# Side-chain changes in a minibinder against a DUF5615 domain-containing protein

Target, a DUF5615 domain-containing protein from Actinomycetota: MRFLIDEMFPPVACVRLGELGHDAVHVRDRGVEACPDQDVAAVAAREGRVLVTENVKDFAAERDLVVVCVLKSRLPAQGMGPHLADLLDGWASANSQPYVGLHWPKTSG

Starting design, a 93-residue minibinder: SEELKIKVENMYKDVKNGIEKEDLKEMLRVMGDLFKGNKLFQKAVKLMMEIADSSAKGVEKILFAFLRYLDGKISEKEFLKIAKRIVEKYKNQ

The two are predicted to dock like this:
């Protein structure tokens, strides 16, 4: 699956997602780190990427995006990138054609 | 509105598919803010929040009833009666 990982998550998540067979990029790799939400959304839409973010309310009104909502409090502080990648891999396996809108993947217990 | 119906349908699917309690509460807060101009939806969000810690199943049932209201199958009064009964059933599980 194609992902755009928002700035609050570590770029190493993209490396792990690549190892799992996904096409993942970080917002810093697209020059939209610390940019307005509209710029981040435009990259995701242009490249056909699922946006992964903690800023749920900033993207809740989006009508053209698949947004995966992950609260950082749900991830361990150590190894956050790899844990996020494993979470997204599991979600992608269960959601091969996700509907447009917000998604709330289960975190590992 | 058509946007509200789409969002409530997605909320229903997320809860039915097993959304976790912390995420459920965040979803309810965000959707409540997004549709703050809809008085009935605000009441629905408050009722769902009362049972979000006790039962995701109760929240699922309230969302389903709200979809029936949006489809014109039940009235506002019927929806509120159903939703309050669901809260009473699930609040103390």

The target site comprised a helical patch from Val56 to Ala61, nearby Arg63, Leu71 and Arg74, and a stretch of strand and loops from Tyr99 to Ser108. The binder faced it with its first two helices and their connecting loop.

All structures and outcomes were computed predictions rather than measurements, and real binding may differ. Each round altered the working design, the best obtained so far, and was judged against it.

## 1. M27Y and V30D

The predicted verdict on M27Y with V30D was a severely impaired binder. In the second helix, Met27 had rested against target Trp104, and Val30 against target Val56 and Lys57. The variant could not be placed reliably, possibly because polar groups suited these largely nonpolar contacts poorly.

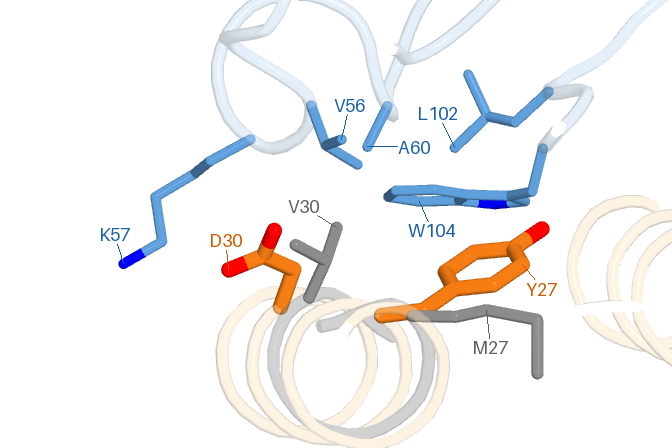
M27Y and V30D near target Val56, Lys57 and Trp104, with old side chains gray, new ones orange and target residues blue. The close-ups each come from a single predicted structure, whose polar contacts are dashed; only those that persist from model to model count as bonds in the text.

## 2. E20W and E26D

Modelled binding with E20W and E26D trailed far behind the working design. Binder loop residue Glu20 had formed a salt bridge with target Arg74 and hydrogen bonds with Thr107, while binder Glu26 lay against target Leu71 and Trp104. No dependable arrangement emerged. Losing the Glu20 carboxylate was a plausible cause, though not an isolated one.

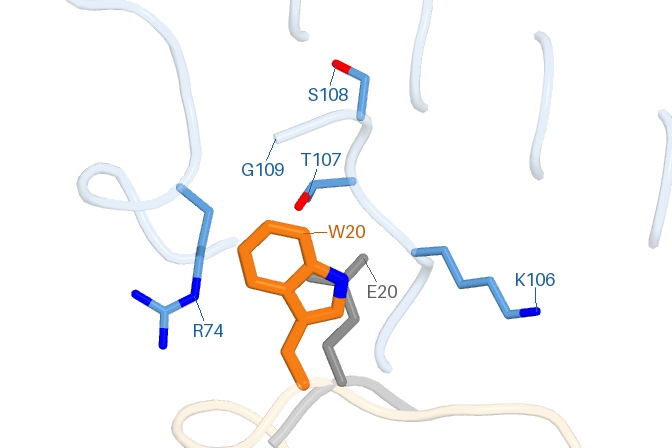
E20W near target Arg74, Lys106 and Thr107.

## 3. D14N and E22M

The model indicated that D14N with E22M left interface strength about the same, and neither was kept. Binder Asn14 preserved the hydrogen bond to target Tyr99 and added one to the Leu102 backbone. Binder Met22 gave up polar links to target Ser73 and Arg74. Gains and losses may have cancelled.

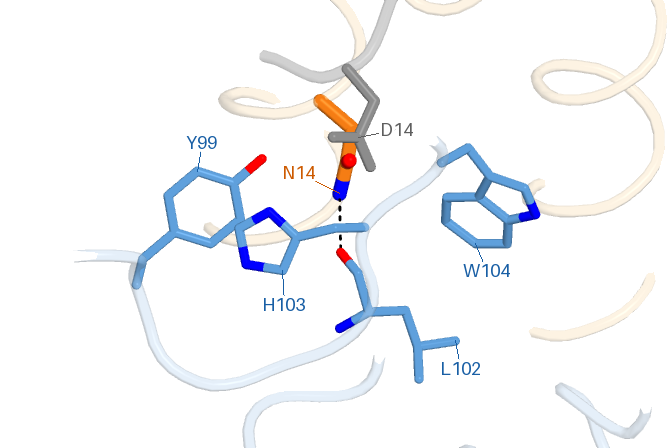
D14N near target Tyr99, Leu102 and Trp104.

## 4. G18P and E26K

G18P with E26K produced looser predicted binding. Binder position 18 remained peripheral, and Lys26 added contact with target Val56, but binder Glu20 lost its hydrogen bond to the target Thr107 backbone. Proline may have constrained the loop, or lysine's positive charge may have been unwelcome near target Arg74.

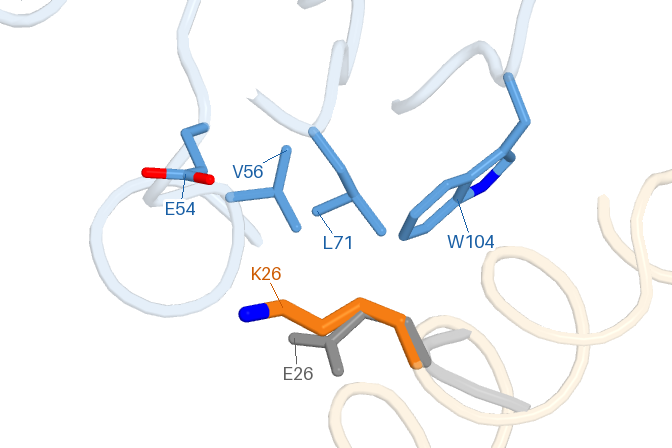
E26K near target Val56, Leu71 and Trp104.

## 5. E20S and V30I

E20S with V30I was predicted to make a much looser binder. Serine was probably too short to reproduce Glu20's links to target Arg74 and Thr107, while isoleucine added bulk where Val30 had met target Val56. Without a trustworthy complex, neither change could be singled out.

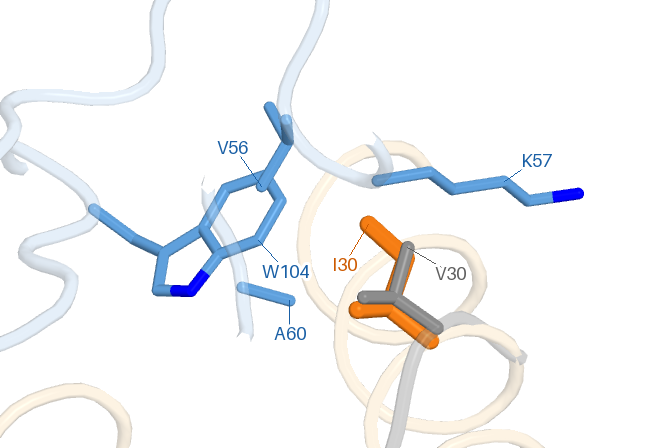
V30I near target Val56, Lys57 and Ala60.

## 6. D14V and V30I

The variant with D14V and V30I was expected to bind far more strongly, and became the working design. Binder Val14 exchanged aspartate's hydrogen bond to target Tyr99 for packing along Leu102, His103 and Trp104, suggesting that this surface preferred a nonpolar partner. Binder Ile30 kept valine's contacts.

The binder also shifted, bringing its Ile6 against target Ala61 and Arg63. The contrast with round 5 suggested that E20S had been the liability there.

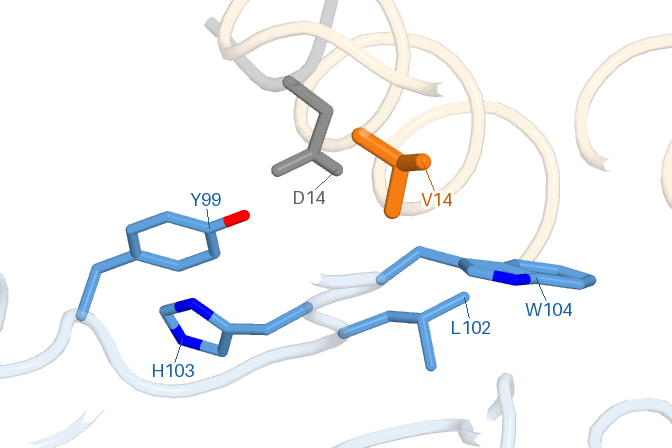
D14V near target Tyr99, Leu102, His103 and Trp104.

## 7. I6H

For I6H, the computed verdict was a greatly impaired binder. Isoleucine had fitted against target Ala61 and Arg63, whereas histidine only grazed Arg63 and Val100. The binder moved, and its Asn10 lost a hydrogen bond to the target Ala60 backbone. The polar ring apparently could not replace the branched hydrocarbon.

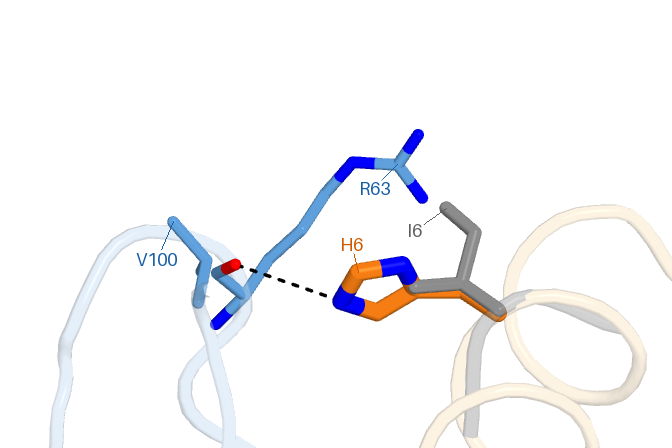
I6H near target Arg63 and Val100, with the old binder overlaid on the new pose.

## 8. M31F

Predicted binding with M31F surpassed that of the working design, and the change was kept. Methionine had scarcely reached target Val56 and Ala60, while phenylalanine settled against both and against Lys57. Its broad, rigid ring probably filled the space beside this target helix better.

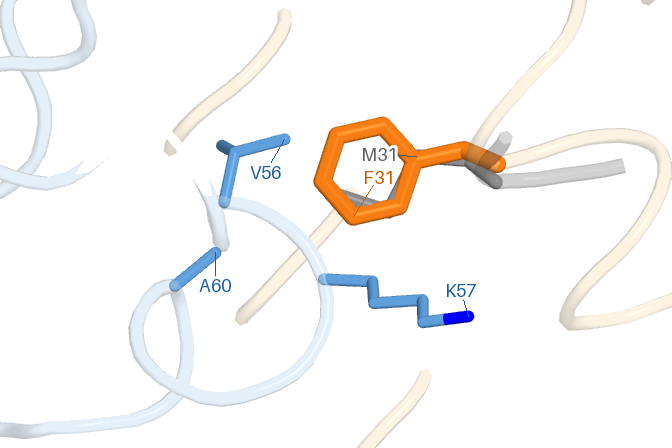
M31F near target Val56, Lys57 and Ala60.

## 9. V14E and E20D

In the model, V14E with E20D weakened the interface. Binder Glu14 gained hydrogen bonds to target Tyr99, His103 and Trp104 but lost contact with Leu102. Binder Asp20 retained the polar links but no longer lay against target Lys106, and binder Ile6 lost its packing. The added hydrogen bonds apparently did not compensate.

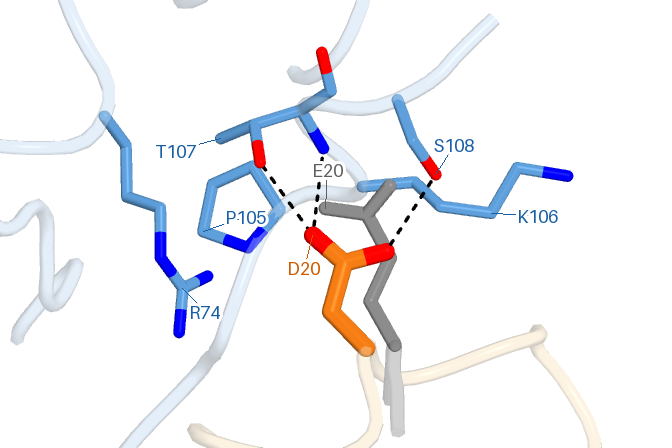
E20D near target Arg74, Lys106, Thr107 and Ser108.

## 10. N10Y and N17Y

N10Y with N17Y produced looser computed binding. Binder Asn10 had hydrogen-bonded to the target backbone at Ala60 and Leu102, bridging two parts of the site. Tyr10 traded that bridge for wider packing and a bond to the target Glu62 backbone, while binder Tyr17 met target Tyr99. The bridge may have been worth more than the added surface.

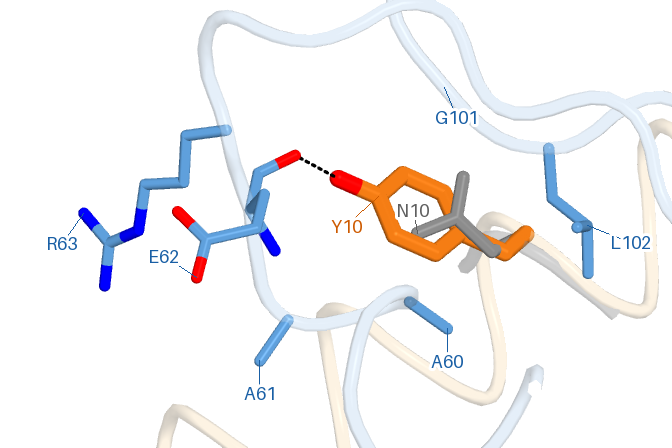
N10Y near target Ala60, Glu62, Gly101 and Leu102.

## 11. N10L

N10L likely made a looser binder, according to the prediction. Leucine touched target Ala60, but its side chain could not hydrogen-bond to the backbone there or at Leu102. Because leucine roughly resembles asparagine in shape, this single change pointed to the amide as the useful feature.

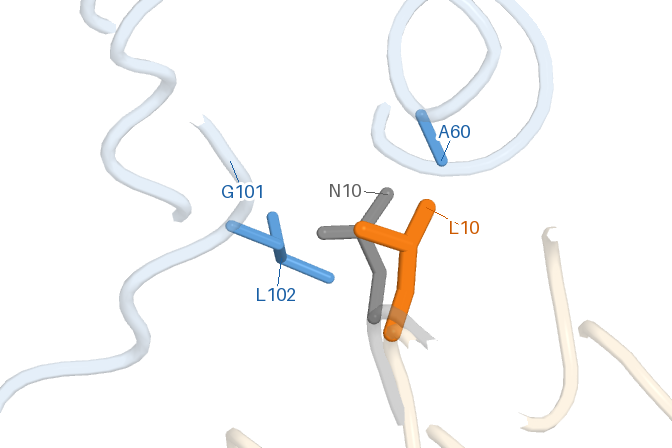
N10L near target Ala60, Gly101 and Leu102.

## 12. I6Q and E20S

The variant with I6Q and E20S was expected to bind more weakly. Binder Gln6 held onto target Arg63 but lost Ala61, and binder Ser20 lost the links to target Arg74, Thr107 and Ser108. Either loss could have explained the decline.

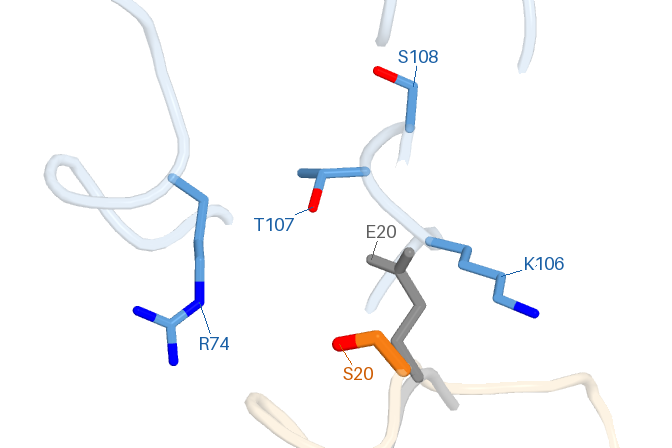
E20S near target Arg74, Lys106, Thr107 and Ser108.

## 13. N10T and I30S

N10T with I30S gave a predicted verdict of severe impairment. Binder Thr10 kept the hydrogen bond to target Ala60 but, like tyrosine and leucine, lacked the one to Leu102. Binder Ser30 only brushed target Val56, where isoleucine had packed. Weakening both helices' contacts together may have accounted for the large drop.

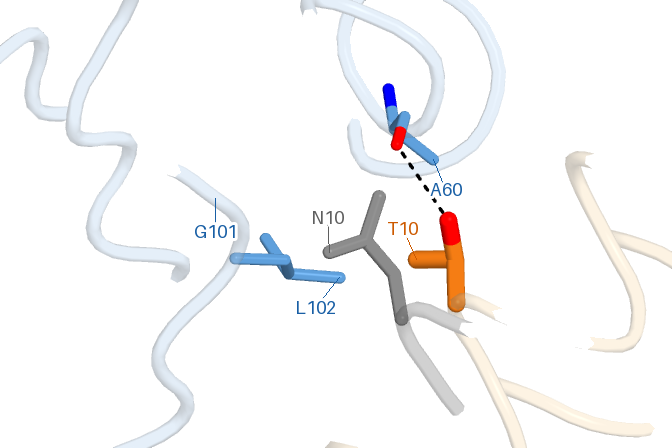
N10T near target Ala60, Gly101 and Leu102.

## 14. K7R and E26D

Modelled binding with K7R and E26D exceeded that of the working design, and both were carried forward. Binder Arg7 kept lysine's hydrogen bond to the target Lys57 backbone. Binder Asp26 stayed against target Leu71 and gained a salt bridge to Arg74, which binder Glu20 relinquished. The binder's Glu22 backbone also bonded to that arginine. This rearrangement may have supplied the gain, although neither change was tested alone.

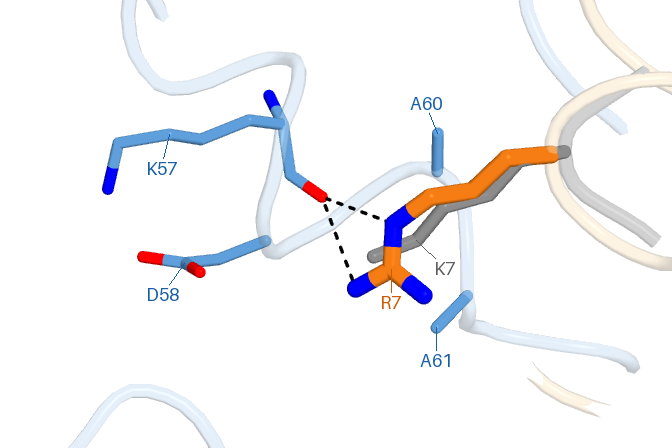
K7R near target Lys57, Ala60 and Ala61.

## 15. E2D and E20H

The model indicated that E2D with E20H greatly weakened the interface. The binder's shorter Asp2 lost the salt bridge to target Arg63, and its His20 lost the hydrogen bonds to target Thr107 and Ser108. Both positions seemed to benefit from a carboxylate with glutamate's reach.

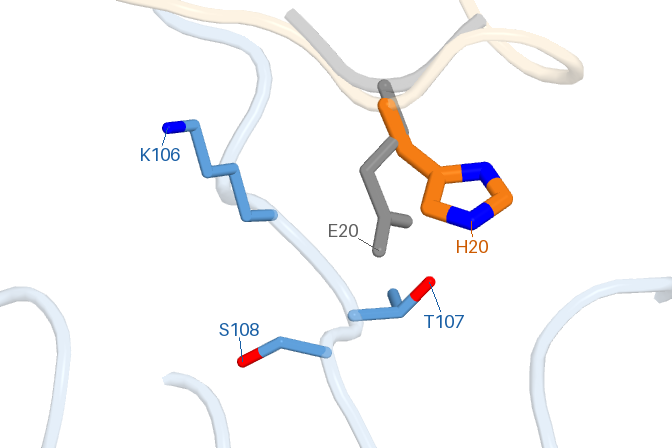
E20H near target Lys106, Thr107 and Ser108.

## 16. E3D

E3D produced roughly equivalent predicted binding and was not adopted. Binder Glu3 had only skimmed target Ala61, and Asp3 made no lasting contact, consistent with a position that contributed little in this design.

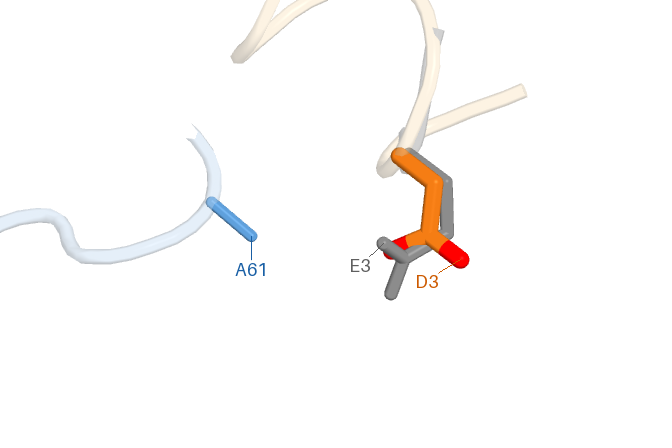
E3D near target Ala61.

## 17. E20T and D23F

E20T with D23F was predicted to make a far looser binder. Binder Phe23 spread across target Arg74, Trp104, Lys106 and Thr107 but forfeited aspartate's salt bridge to Arg74. Binder Thr20 lost the hydrogen bonds to target Thr107 and Ser108. Bulk appeared to be a poor substitute for these polar interactions.

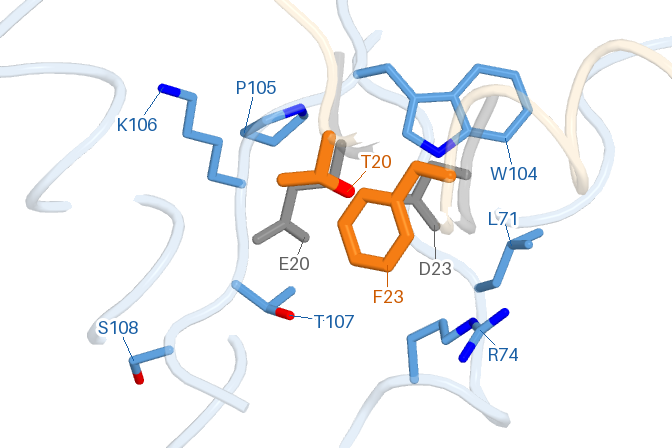
E20T and D23F near target Arg74, Trp104, Lys106 and Thr107.

## 18. E3V and D26E

The variant with E3V and D26E was expected to bind more weakly. Binder Val3 made no stable contact, while Glu26 remained against target Leu71 but lost the Arg74 salt bridge. Since position 3 was peripheral, the result suggested that the shorter acid placed its charge better at position 26.

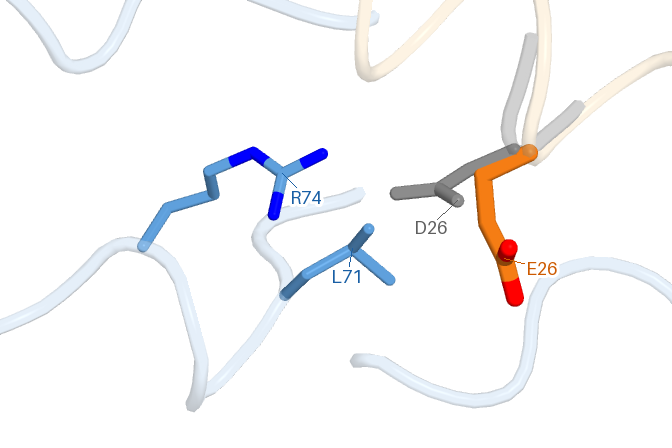
D26E near target Leu71 and Arg74.

## 19. E22G and L34P

For E22G with L34P, the computed verdict was a badly impaired binder. Binder Gly22 kept the backbone hydrogen bond to target Arg74, but binder Pro34 lost leucine's contact with target Lys57, and contacts along the first helix rearranged. Glycine and proline both tend to destabilize helices and may have disturbed the second one.

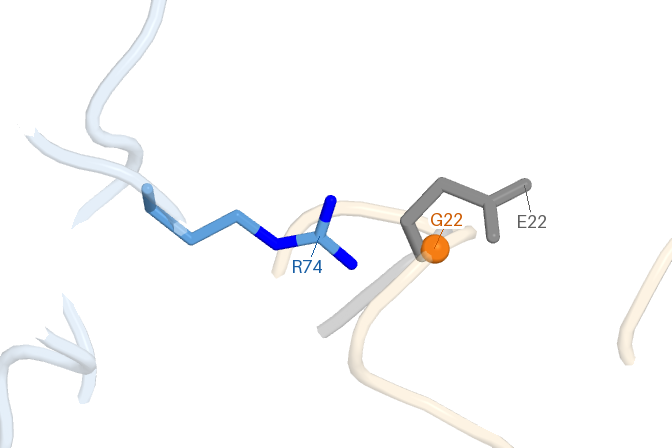
E22G near target Arg74.

## The final design and what the target favored

The best design came from round 14. It carried K7R, D14V, E26D, V30I and M31F, had a confidently modelled interface, and was predicted to bind far better than the starting design.

Final sequence: SEELKIRVENMYKVVKNGIEKEDLKDMLRIFGDLFKGNKLFQKAVKLMMEIADSSAKGVEKILFAFLRYLDGKISEKEFLKIAKRIVEKYKNQ

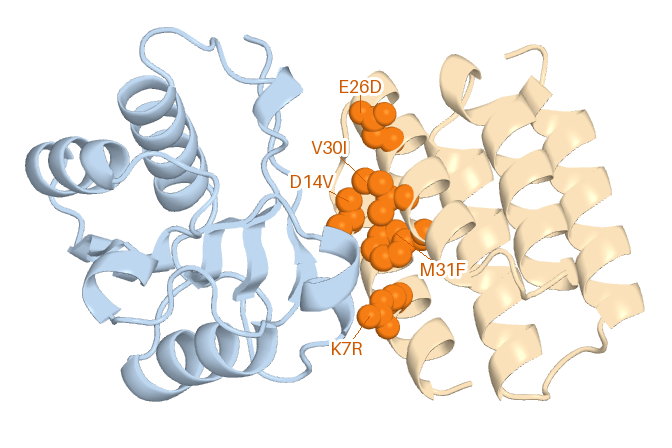
The final complex, with the target pale blue, the binder pale orange and side chains that differ from the start as orange spheres.

The predictions favored nonpolar side chains against the target's helical patch and strand. Binder Ile6 covered target Ala61 and Arg63, while binder Ile30, Phe31 and Leu34 together covered target Val56, Lys57 and Ala60. Binder Val14, Ile19 and Met27 gathered around target Trp104. Among these contacts, the predictions preferred a small amide, binder Asn10, to bridge the target backbone at Ala60 and Leu102. The evidence was most direct at positions 6, 10 and 31, which were changed singly.

Around this core, the predictions favored acids of suitable length: binder Glu2 for target Arg63, binder Glu20 for target Thr107 and Ser108, and binder Asp23 and Asp26 for target Arg74. These preferences rested on paired changes and were less certain, as was any advantage of binder Arg7 over lysine. The predictions disfavored polar replacements in the nonpolar patches, extra bulk at the expense of hydrogen bonds or salt bridges, and probably helix-breaking residues in the second helix.